Client: My target is a universal stress protein from Desulfitobacteriaceae. Where does my 65-residue minibinder sit on it?

Target sequence: MFKKILVATDASEYSRRALQTALNLAQKFQAEIVLLFVAYTPEAYWGYNSAYSIQITREEIEERGWLTLGAALEGIDIKNIPLKKKMIQGHPSSVILEEIANENIDLVVMGSHGYGPIAGAVLGSVSQRVLRKATCPVLIVK

Starting binder: ELYIVPSKSPKAYRLEIFNEDGEELVEFNSNDLEIVLAMEDFFIDEFTVDIGQKVYPRLTRLVPQ

Backbone model:
């Protein structure tokens, strides 16, 4: 069945419910989890805001990413499930799709929303692109 | 009960689980019907036994447009 589950998280309630569902699946199917946070920093935040004297370093982005992964796990019992935390900078849907191959993922689990506001949509743009392009099964938890 | 709809999705099957208010709780997409049926059983058990929430599965066959 499933051996390796990718959970995309931004520590929102949507993604935390997705993580809990993935843990229940991993317990049933004896799978391991890759918990992924994608640090999405558009060029407007990365270096083009230097005209406003506001700049975010790579180290600050990484620090915030590890804090987000910690918040995503706060209060959640992972029991004996093998769980690997990853933080990768880039576009969320592109990174998620690349990690399917890189980590040999056989199930992607994600929340319906996250990584910015999407008004009026049932699914966020990230989850919709992953649904369309993923080569493995995709579970959306709402 | 199996629904059949045209779709641009590369997956053959879509499983949806709804609550009594008609709100969608999960959506699962896969090419493998045995996996889809196992996931249906998993979610019915999780919601009804572990949470005590009555749910309604919908299985859809997605065919190429």
């Amino acid at each position: 069945m499933f051996k390796k589950i990718l959970v995309a998280t931004d520590a929102s309630e949507y993604s935390r419910r997705a993580l809990q569902t993935a843990l229940n699946l991993a317990q049933k199917f004896q799978a391991e989890i890759v918990l992924l946070f994608v640090a999405y920093t558009p060029e407007a935040y990365w270096g083009y805001n230097s005209a406003y004297s506001i700049q975010i370093t790579r180290e600050e982005i990484e620090e915030r990413g590890w804090l987000t992964l910690g918040a995503a796990l706060e209060g959640i019992d992972i029991k004996n499930i093998p769980l690997k935390k990853k933080m990768i900078q880039g576009h969320p849907s592109s990174v998620i799709l690349e990690e399917i191959a890189n980590e040999n993922i056989d199930l992607v689990v994600m929340g319906s929303h996250g990584y910015g506001p999407i008004a009026g949509a049932v699914l966020g743009s990230v989850s919709q692109r992953v649904l369309r392009k993923a080569t493995c099964p995709v579970l959306i938890v709402k | 009960e199996l629904y059949i709809v045209p779709s641009k999705s590369p997956k053959a099957y879509r499983l949806e689980i709804f609550n009594e208010d008609g709100e969608e709780l999960v959506e699962f997409n896969s090419n493998d019907l045995e996996i889809v049926l196992a996931m249906e059983d998993f979610f019915i058990d999780e919601f009804t036994v572990d949470i005590g929430q009555k749910v309604y599965p919908r299985l859809t066959r997605l065919v190429p447009q």

Consultant: The binder's third strand pairs with target V138 to K142, while its first helix covers a largely hydrophobic patch around target M1, F2 and L25. All structures here are model-generated, and binding effects are predicted by scoring them, not measured. Each mutant alters the best binder so far, the incumbent.

Client: In the binder's helix, I35 touches target M1 and F2, and M39 touches target F2 and L25. Does I35V with M39L make the association less stable?

Consultant: Yes, the predicted association becomes less stable, so the starting design stays. No reliable pose emerges. Both replacements remain hydrophobic, so shape or reach may matter, but neither can be singled out.

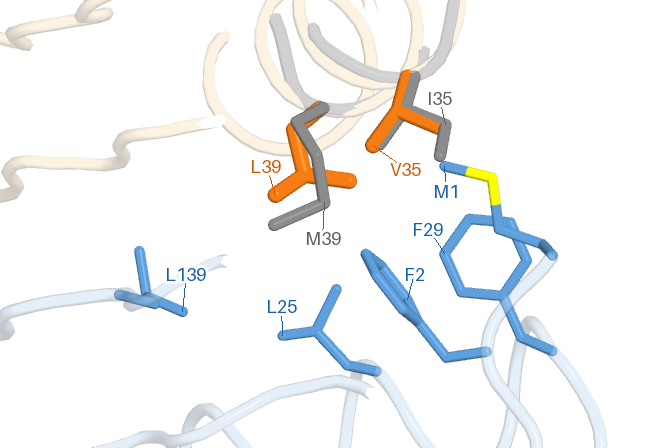
Binder M39L and I35V near target M1, F2 and L25, with old side chains gray, new ones orange and target residues blue. Throughout, dashed lines are the polar contacts of just the one model drawn; only those that persist from model to model count as bonds in the text.

Client: Binder strand residue N29 meets target L131 and hydrogen-bonds to target V138 through the backbone; helix residue F42 rests on target N24, L25 and K28. How does N29V with F42M look for binding?

Consultant: Poor; predicted binding deteriorates. Valine keeps the strand contacts, but methionine trades target N24 for F29, and contacts with target T21, L107 and V141 disappear elsewhere. Losing the ring may loosen the fit, though valine could contribute.

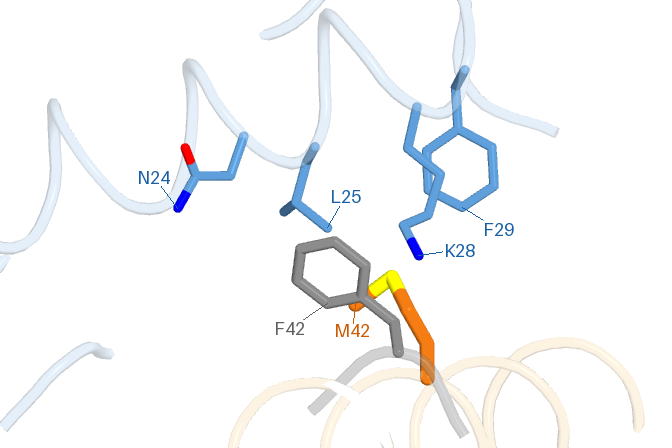
Binder F42M beside target N24, L25, K28 and F29.

Client: Binder A38, in the helix, touches target M1. I'm curious whether A38Y leaves the target bound more firmly than the incumbent does.

Consultant: No, about as firmly in the prediction, so it isn't kept. Tyrosine also reaches target F29, but binder I35 loses target F2 and binder F43 loses target T21, perhaps cancelling the gain.

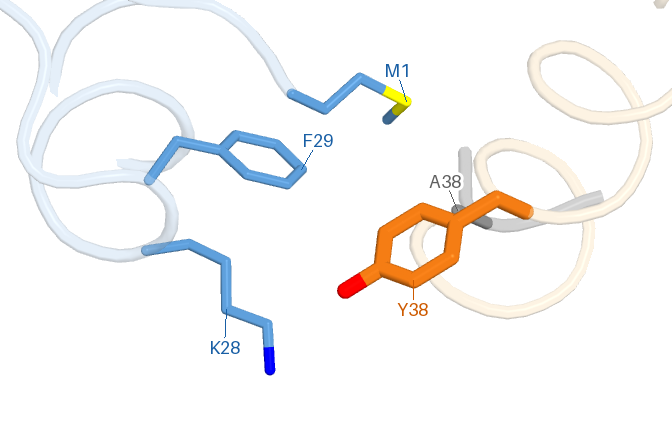
Binder A38Y beside target M1, K28 and F29.

Client: Binder loop residue P10 lies against target R132, and binder L25 pairs its backbone with target K142. Does the P10F, L25I mutant bind less well than the incumbent?

Consultant: Yes, it is predicted to bind less well. Isoleucine keeps the backbone bond, but phenylalanine finds no lasting partner, and its neighbours form new hydrogen bonds to target L131 and R132. Proline may help shape this loop.

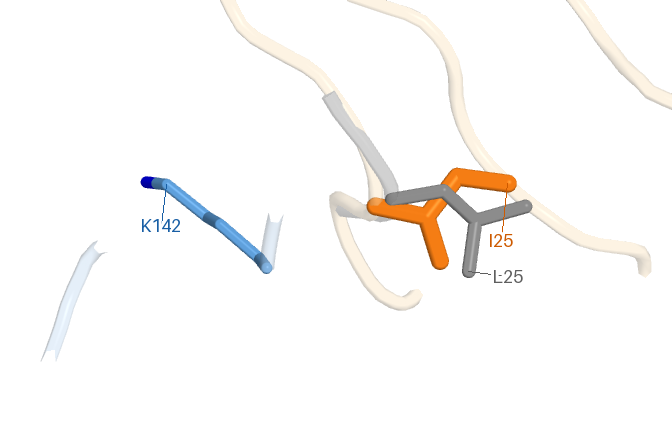
Binder L25I next to target K142.

Client: Binder F28, on the strand, nestles among target F2, L107, P137 and L139, and helix residue E46 hydrogen-bonds to target N24. If we make F28W and E46T, do we lose affinity?

Consultant: Yes, predicted affinity falls sharply, and the binder cannot be placed with confidence. Tryptophan may overfill that hydrophobic pocket, although removing the glutamate could also hurt.

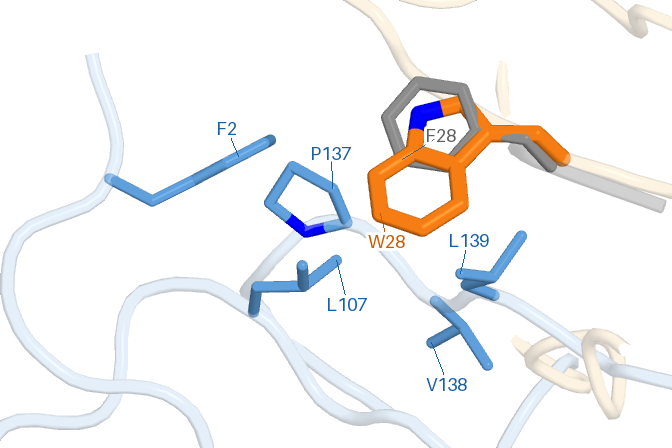
Binder F28W, laid onto the incumbent's pose, among target F2, L107, P137 and L139.

Client: Back to binder L25 and its backbone bond with target K142. Does L25V alone make the association less stable?

Consultant: No, computed stability is about the same, and leucine stays. The bond survives, though binder V26 slips off target V141. A backbone interaction probably asks little of the side chain.

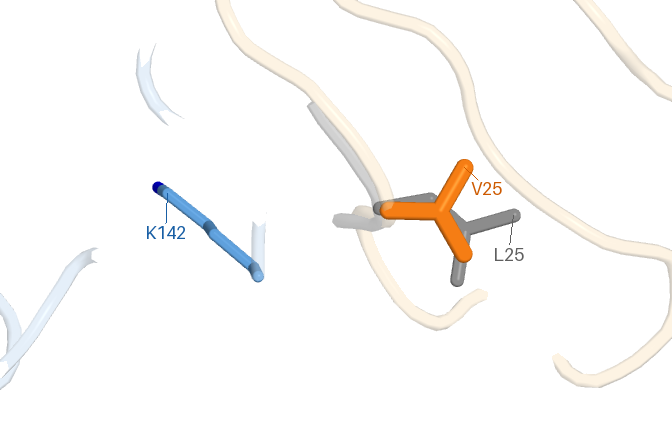
Binder L25V next to target K142.

Client: Binder A12, on the second strand, has no consistent contact with the target. How does A12S look for binding?

Consultant: Promising: predicted binding improves, and this becomes the incumbent. Serine doesn't engage the target either, while binder E24 loses its packing against target K142 and binder E27 its salt bridge there. The contacts don't explain the gain.

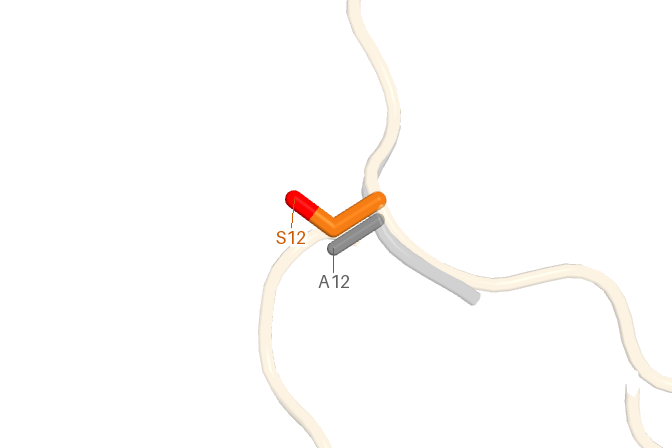
Binder A12S, with no target residue close enough to draw.

Client: Binder E27 pairs its backbone with target I140. I'd appreciate your insight: does E27K leave the target bound more firmly?

Consultant: No, far less firmly by prediction, with no trustworthy pose. Target K142 is nearby, so repulsion between the lysines is a plausible cause.

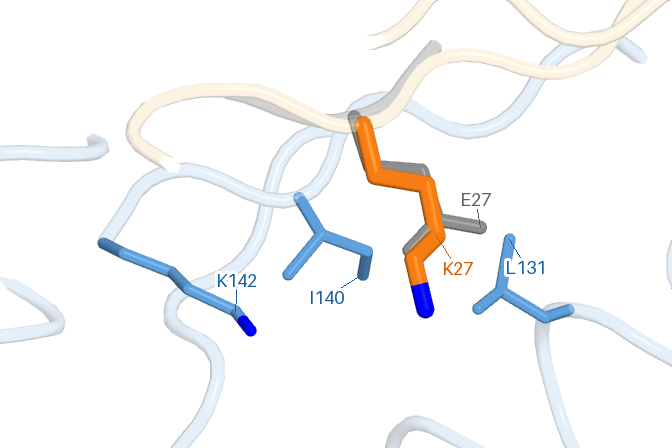
Binder E27K near target L131, I140 and K142.

Client: In the binder's loop, K8 has no regular partner, and K11 hydrogen-bonds to the backbone of target A134 and C136. Does the K8D, K11F mutant bind less well than the incumbent?

Consultant: No, it is predicted to bind far better, and both mutations carry forward. Aspartate forms a salt bridge with target R132, phenylalanine settles against target L131, C136 and V138, and the lost contacts with target K142 return. Charge pairing and hydrophobic burial may both help; their shares are unknown.

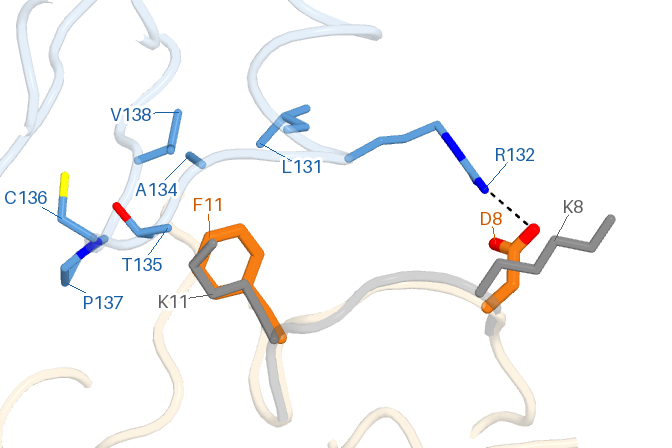
Binder K11F and K8D near target L131, R132, C136 and V138.

Client: Binder D8 now pairs with target R132, and binder F42 still covers target N24, L25 and K28. If we make D8E and F42Q, do we lose affinity?

Consultant: Yes, modelled affinity falls. Glutamate loses the salt bridge despite its matching charge, and glutamine retains only target K28. The bridge may depend on side-chain length, and a polar amide probably covers target L25 poorly.

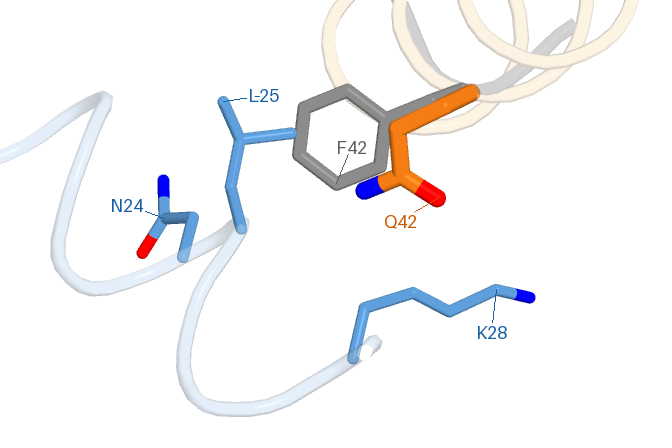
Binder F42Q beside target N24, L25 and K28.

Client: On the binder's strand, V26 touches target V141, and F28 fills the pocket at target F2, L107, P137 and L139. Does V26A with F28Y make the association less stable?

Consultant: Yes, it is expected to be less stable. Alanine only grazes target L139 and I140, while tyrosine keeps the pocket contacts. Either lost hydrophobic bulk or a buried hydroxyl could be responsible.

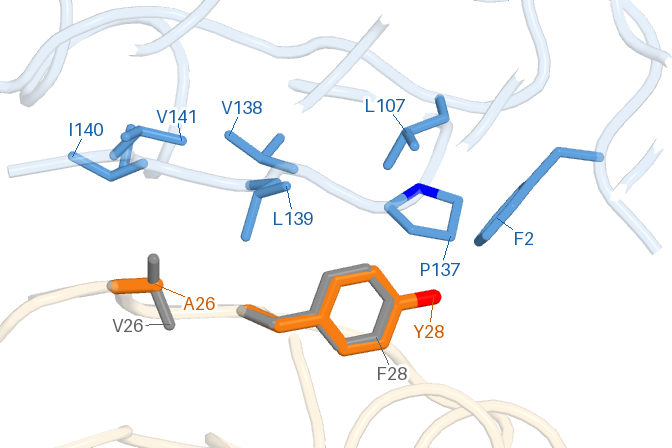
Binder F28Y and V26A near target F2, L107, L139 and V141.

Client: Binder loop residue S9 has no settled contact, while binder N29 touches target L131 and pairs with target V138. How does S9L with N29Y look for binding?

Consultant: Promising: computed binding improves, giving a new incumbent. Leucine lies against target L131 and R132, and tyrosine preserves asparagine's contacts. Better hydrophobic cover around target L131 is a likely reason, and either mutation could supply it.

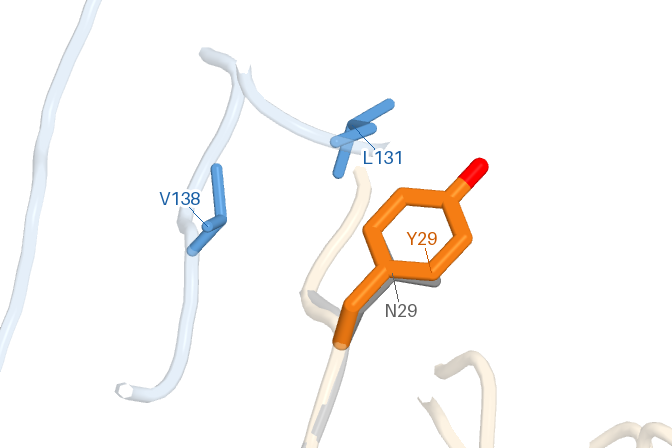
Binder N29Y beside target L131 and V138.

Client: Binder L25 still holds target K142 through the backbone. I'm curious whether L25E leaves the target bound more firmly.

Consultant: No, about as firmly in the model, so it isn't adopted. The backbone bond persists and no salt bridge appears, again suggesting that this side chain matters little.

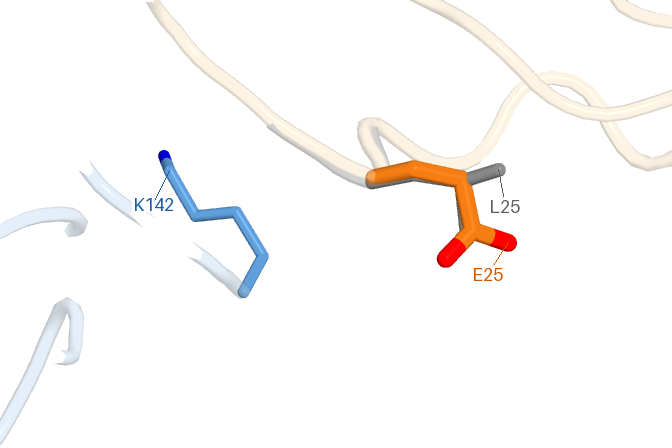
Binder L25E next to target K142.

Client: In the binder's helix, F42 meets target N24, L25 and K28, and F43 meets target T21 and L139. Does the F42M, F43W mutant bind less well than the incumbent?

Consultant: Yes, less well, by prediction. Methionine again exchanges target N24 for F29, and tryptophan keeps only target L139. The phenylalanines probably fit this surface better, though neither mutation is isolated.

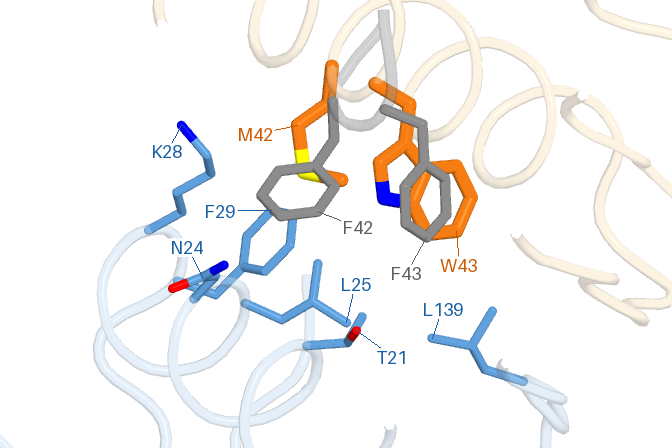
Binder F42M and F43W near target T21, N24, L25, K28 and L139.

Client: Binder Y29 leans on target L131 and pairs with target V138, while binder I35 touches target M1 and F2. If we make Y29K and I35K, do we lose affinity?

Consultant: Yes, predicted affinity drops steeply. Binder K29 keeps the backbone bond but leaves target L131, and binder F11 loses target C136 and V138. Binder K35 retains isoleucine's partners. Charges are probably costly on these hydrophobic patches.

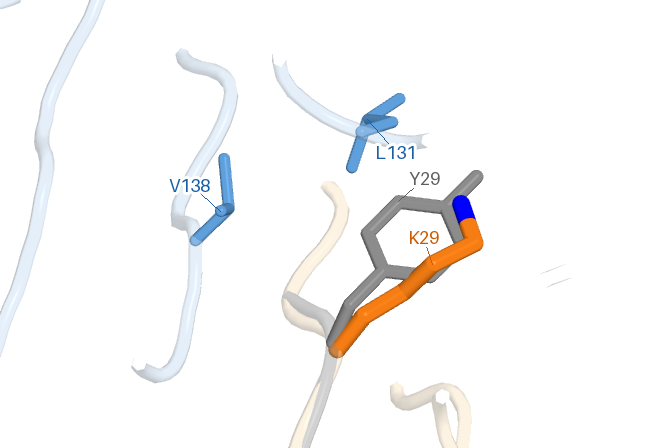
Binder Y29K beside target L131 and V138.

Client: Binder E24, in a loop, and E27, on the strand, both form salt bridges with target K142; the latter also touches and pairs with target I140. Does E24W with E27F make the association less stable?

Consultant: No, predicted stability is about the same, so the incumbent stands. Both rings reach target V122, L123 and I140, and tryptophan also meets target S112, V141 and K142. New hydrophobic contact may merely offset the lost salt bridges.

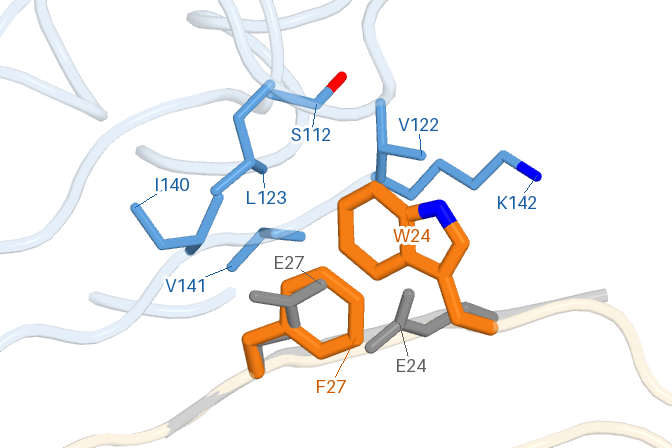
Binder E27F and E24W near target V122, L123, I140 and K142.

Client: Binder L9 sits against target L131 and R132. How does L9R look for binding?

Consultant: Poor; modelled binding deteriorates. Arginine keeps target L131 but loses target R132, plausibly through like-charge repulsion. This single mutation favors leucine over a positive side chain here.

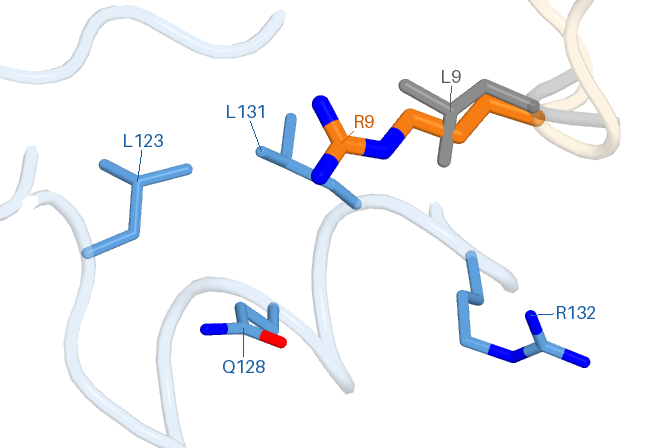
Binder L9R near target L123, Q128, L131 and R132.

Client: Binder E24 bridges to target K142, and binder F42 rests on target N24, L25 and K28. I'd value your view on whether E24R with F42Y holds the target more firmly.

Consultant: No, the predicted hold is about as firm, and neither is kept. Arginine only brushes target V122 and K142, and binder E27 loses its salt bridge too. Tyrosine stays on target L25 and K28, hydrogen-bonding to the former's backbone. That bond may compensate, or the bridges may contribute little.

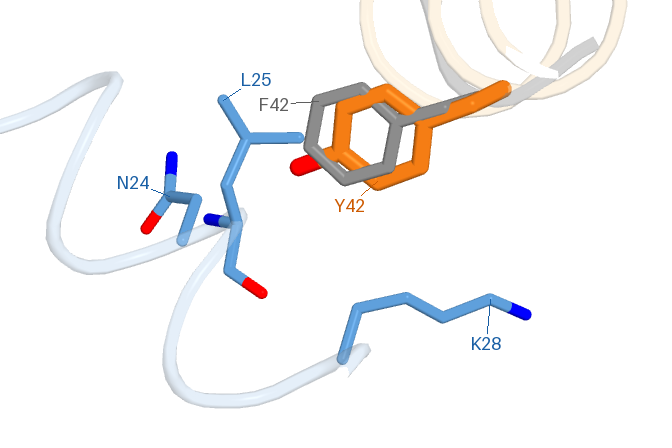
Binder F42Y beside target N24, L25 and K28.

Client: Binder E27 engages target I140 and K142, and binder I35 touches target M1 and F2. Does the E27M, I35V mutant bind less well than the incumbent?

Consultant: No, it is predicted to bind about as well, and the incumbent remains. Methionine keeps the backbone bond and touches target L123 and I140; valine keeps both partners. This casts suspicion on M39L in the first mutant, although the background differs.

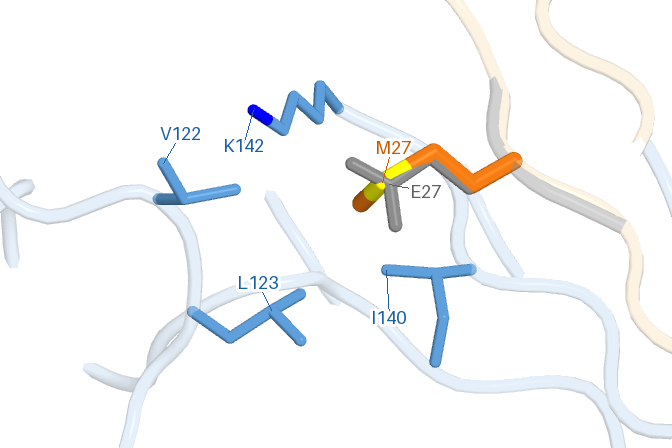
Binder E27M near target V122, L123, I140 and K142.

Client: Which design comes out best overall?

Consultant: The one carrying K8D, S9L, K11F, A12S and N29Y. It is predicted to bind far better than the start, with a confidently modelled interface.

Final binder: ELYIVPSDLPFSYRLEIFNEDGEELVEFYSNDLEIVLAMEDFFIDEFTVDIGQKVYPRLTRLVPQ

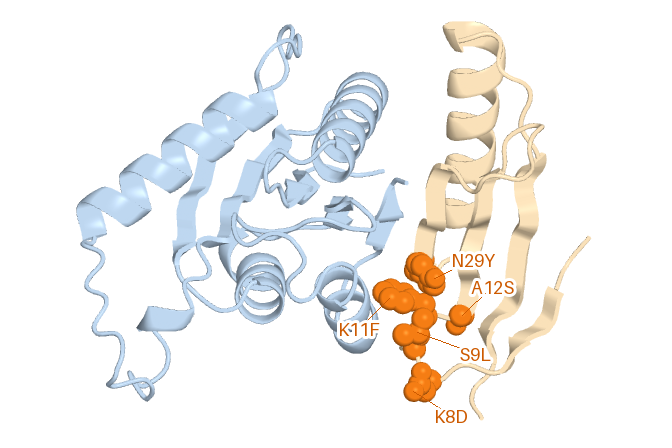
The final complex, with the target pale blue, the binder pale orange and side chains that differ from the start as orange spheres.

Client: So what does this target want from a binder?

Consultant: The predictions favor a strand whose backbone, at binder positions 25, 27 and 29, pairs with target K142, I140 and V138. Around it they favor well-fitted hydrophobic side chains: binder V26 and F28 on the strand, and on the helix isoleucine or valine at 35, M39, phenylalanine or tyrosine at 42, and F43. Near target L131 they favor cover from binder L9, F11 and Y29, with binder P10 retained and D8 facing target R132. Binder S12 helps for reasons unclear.

Binder positions 24, 25 and 38 tolerate the substitutions tried, and 27 accepts hydrophobic ones. The predictions argue against positive charge at binder positions 9 and 27. Less certainly, since those mutations come in pairs, they discourage lysine at 29 or 35, larger rings at 28 or 43, and giving up the ring at 42.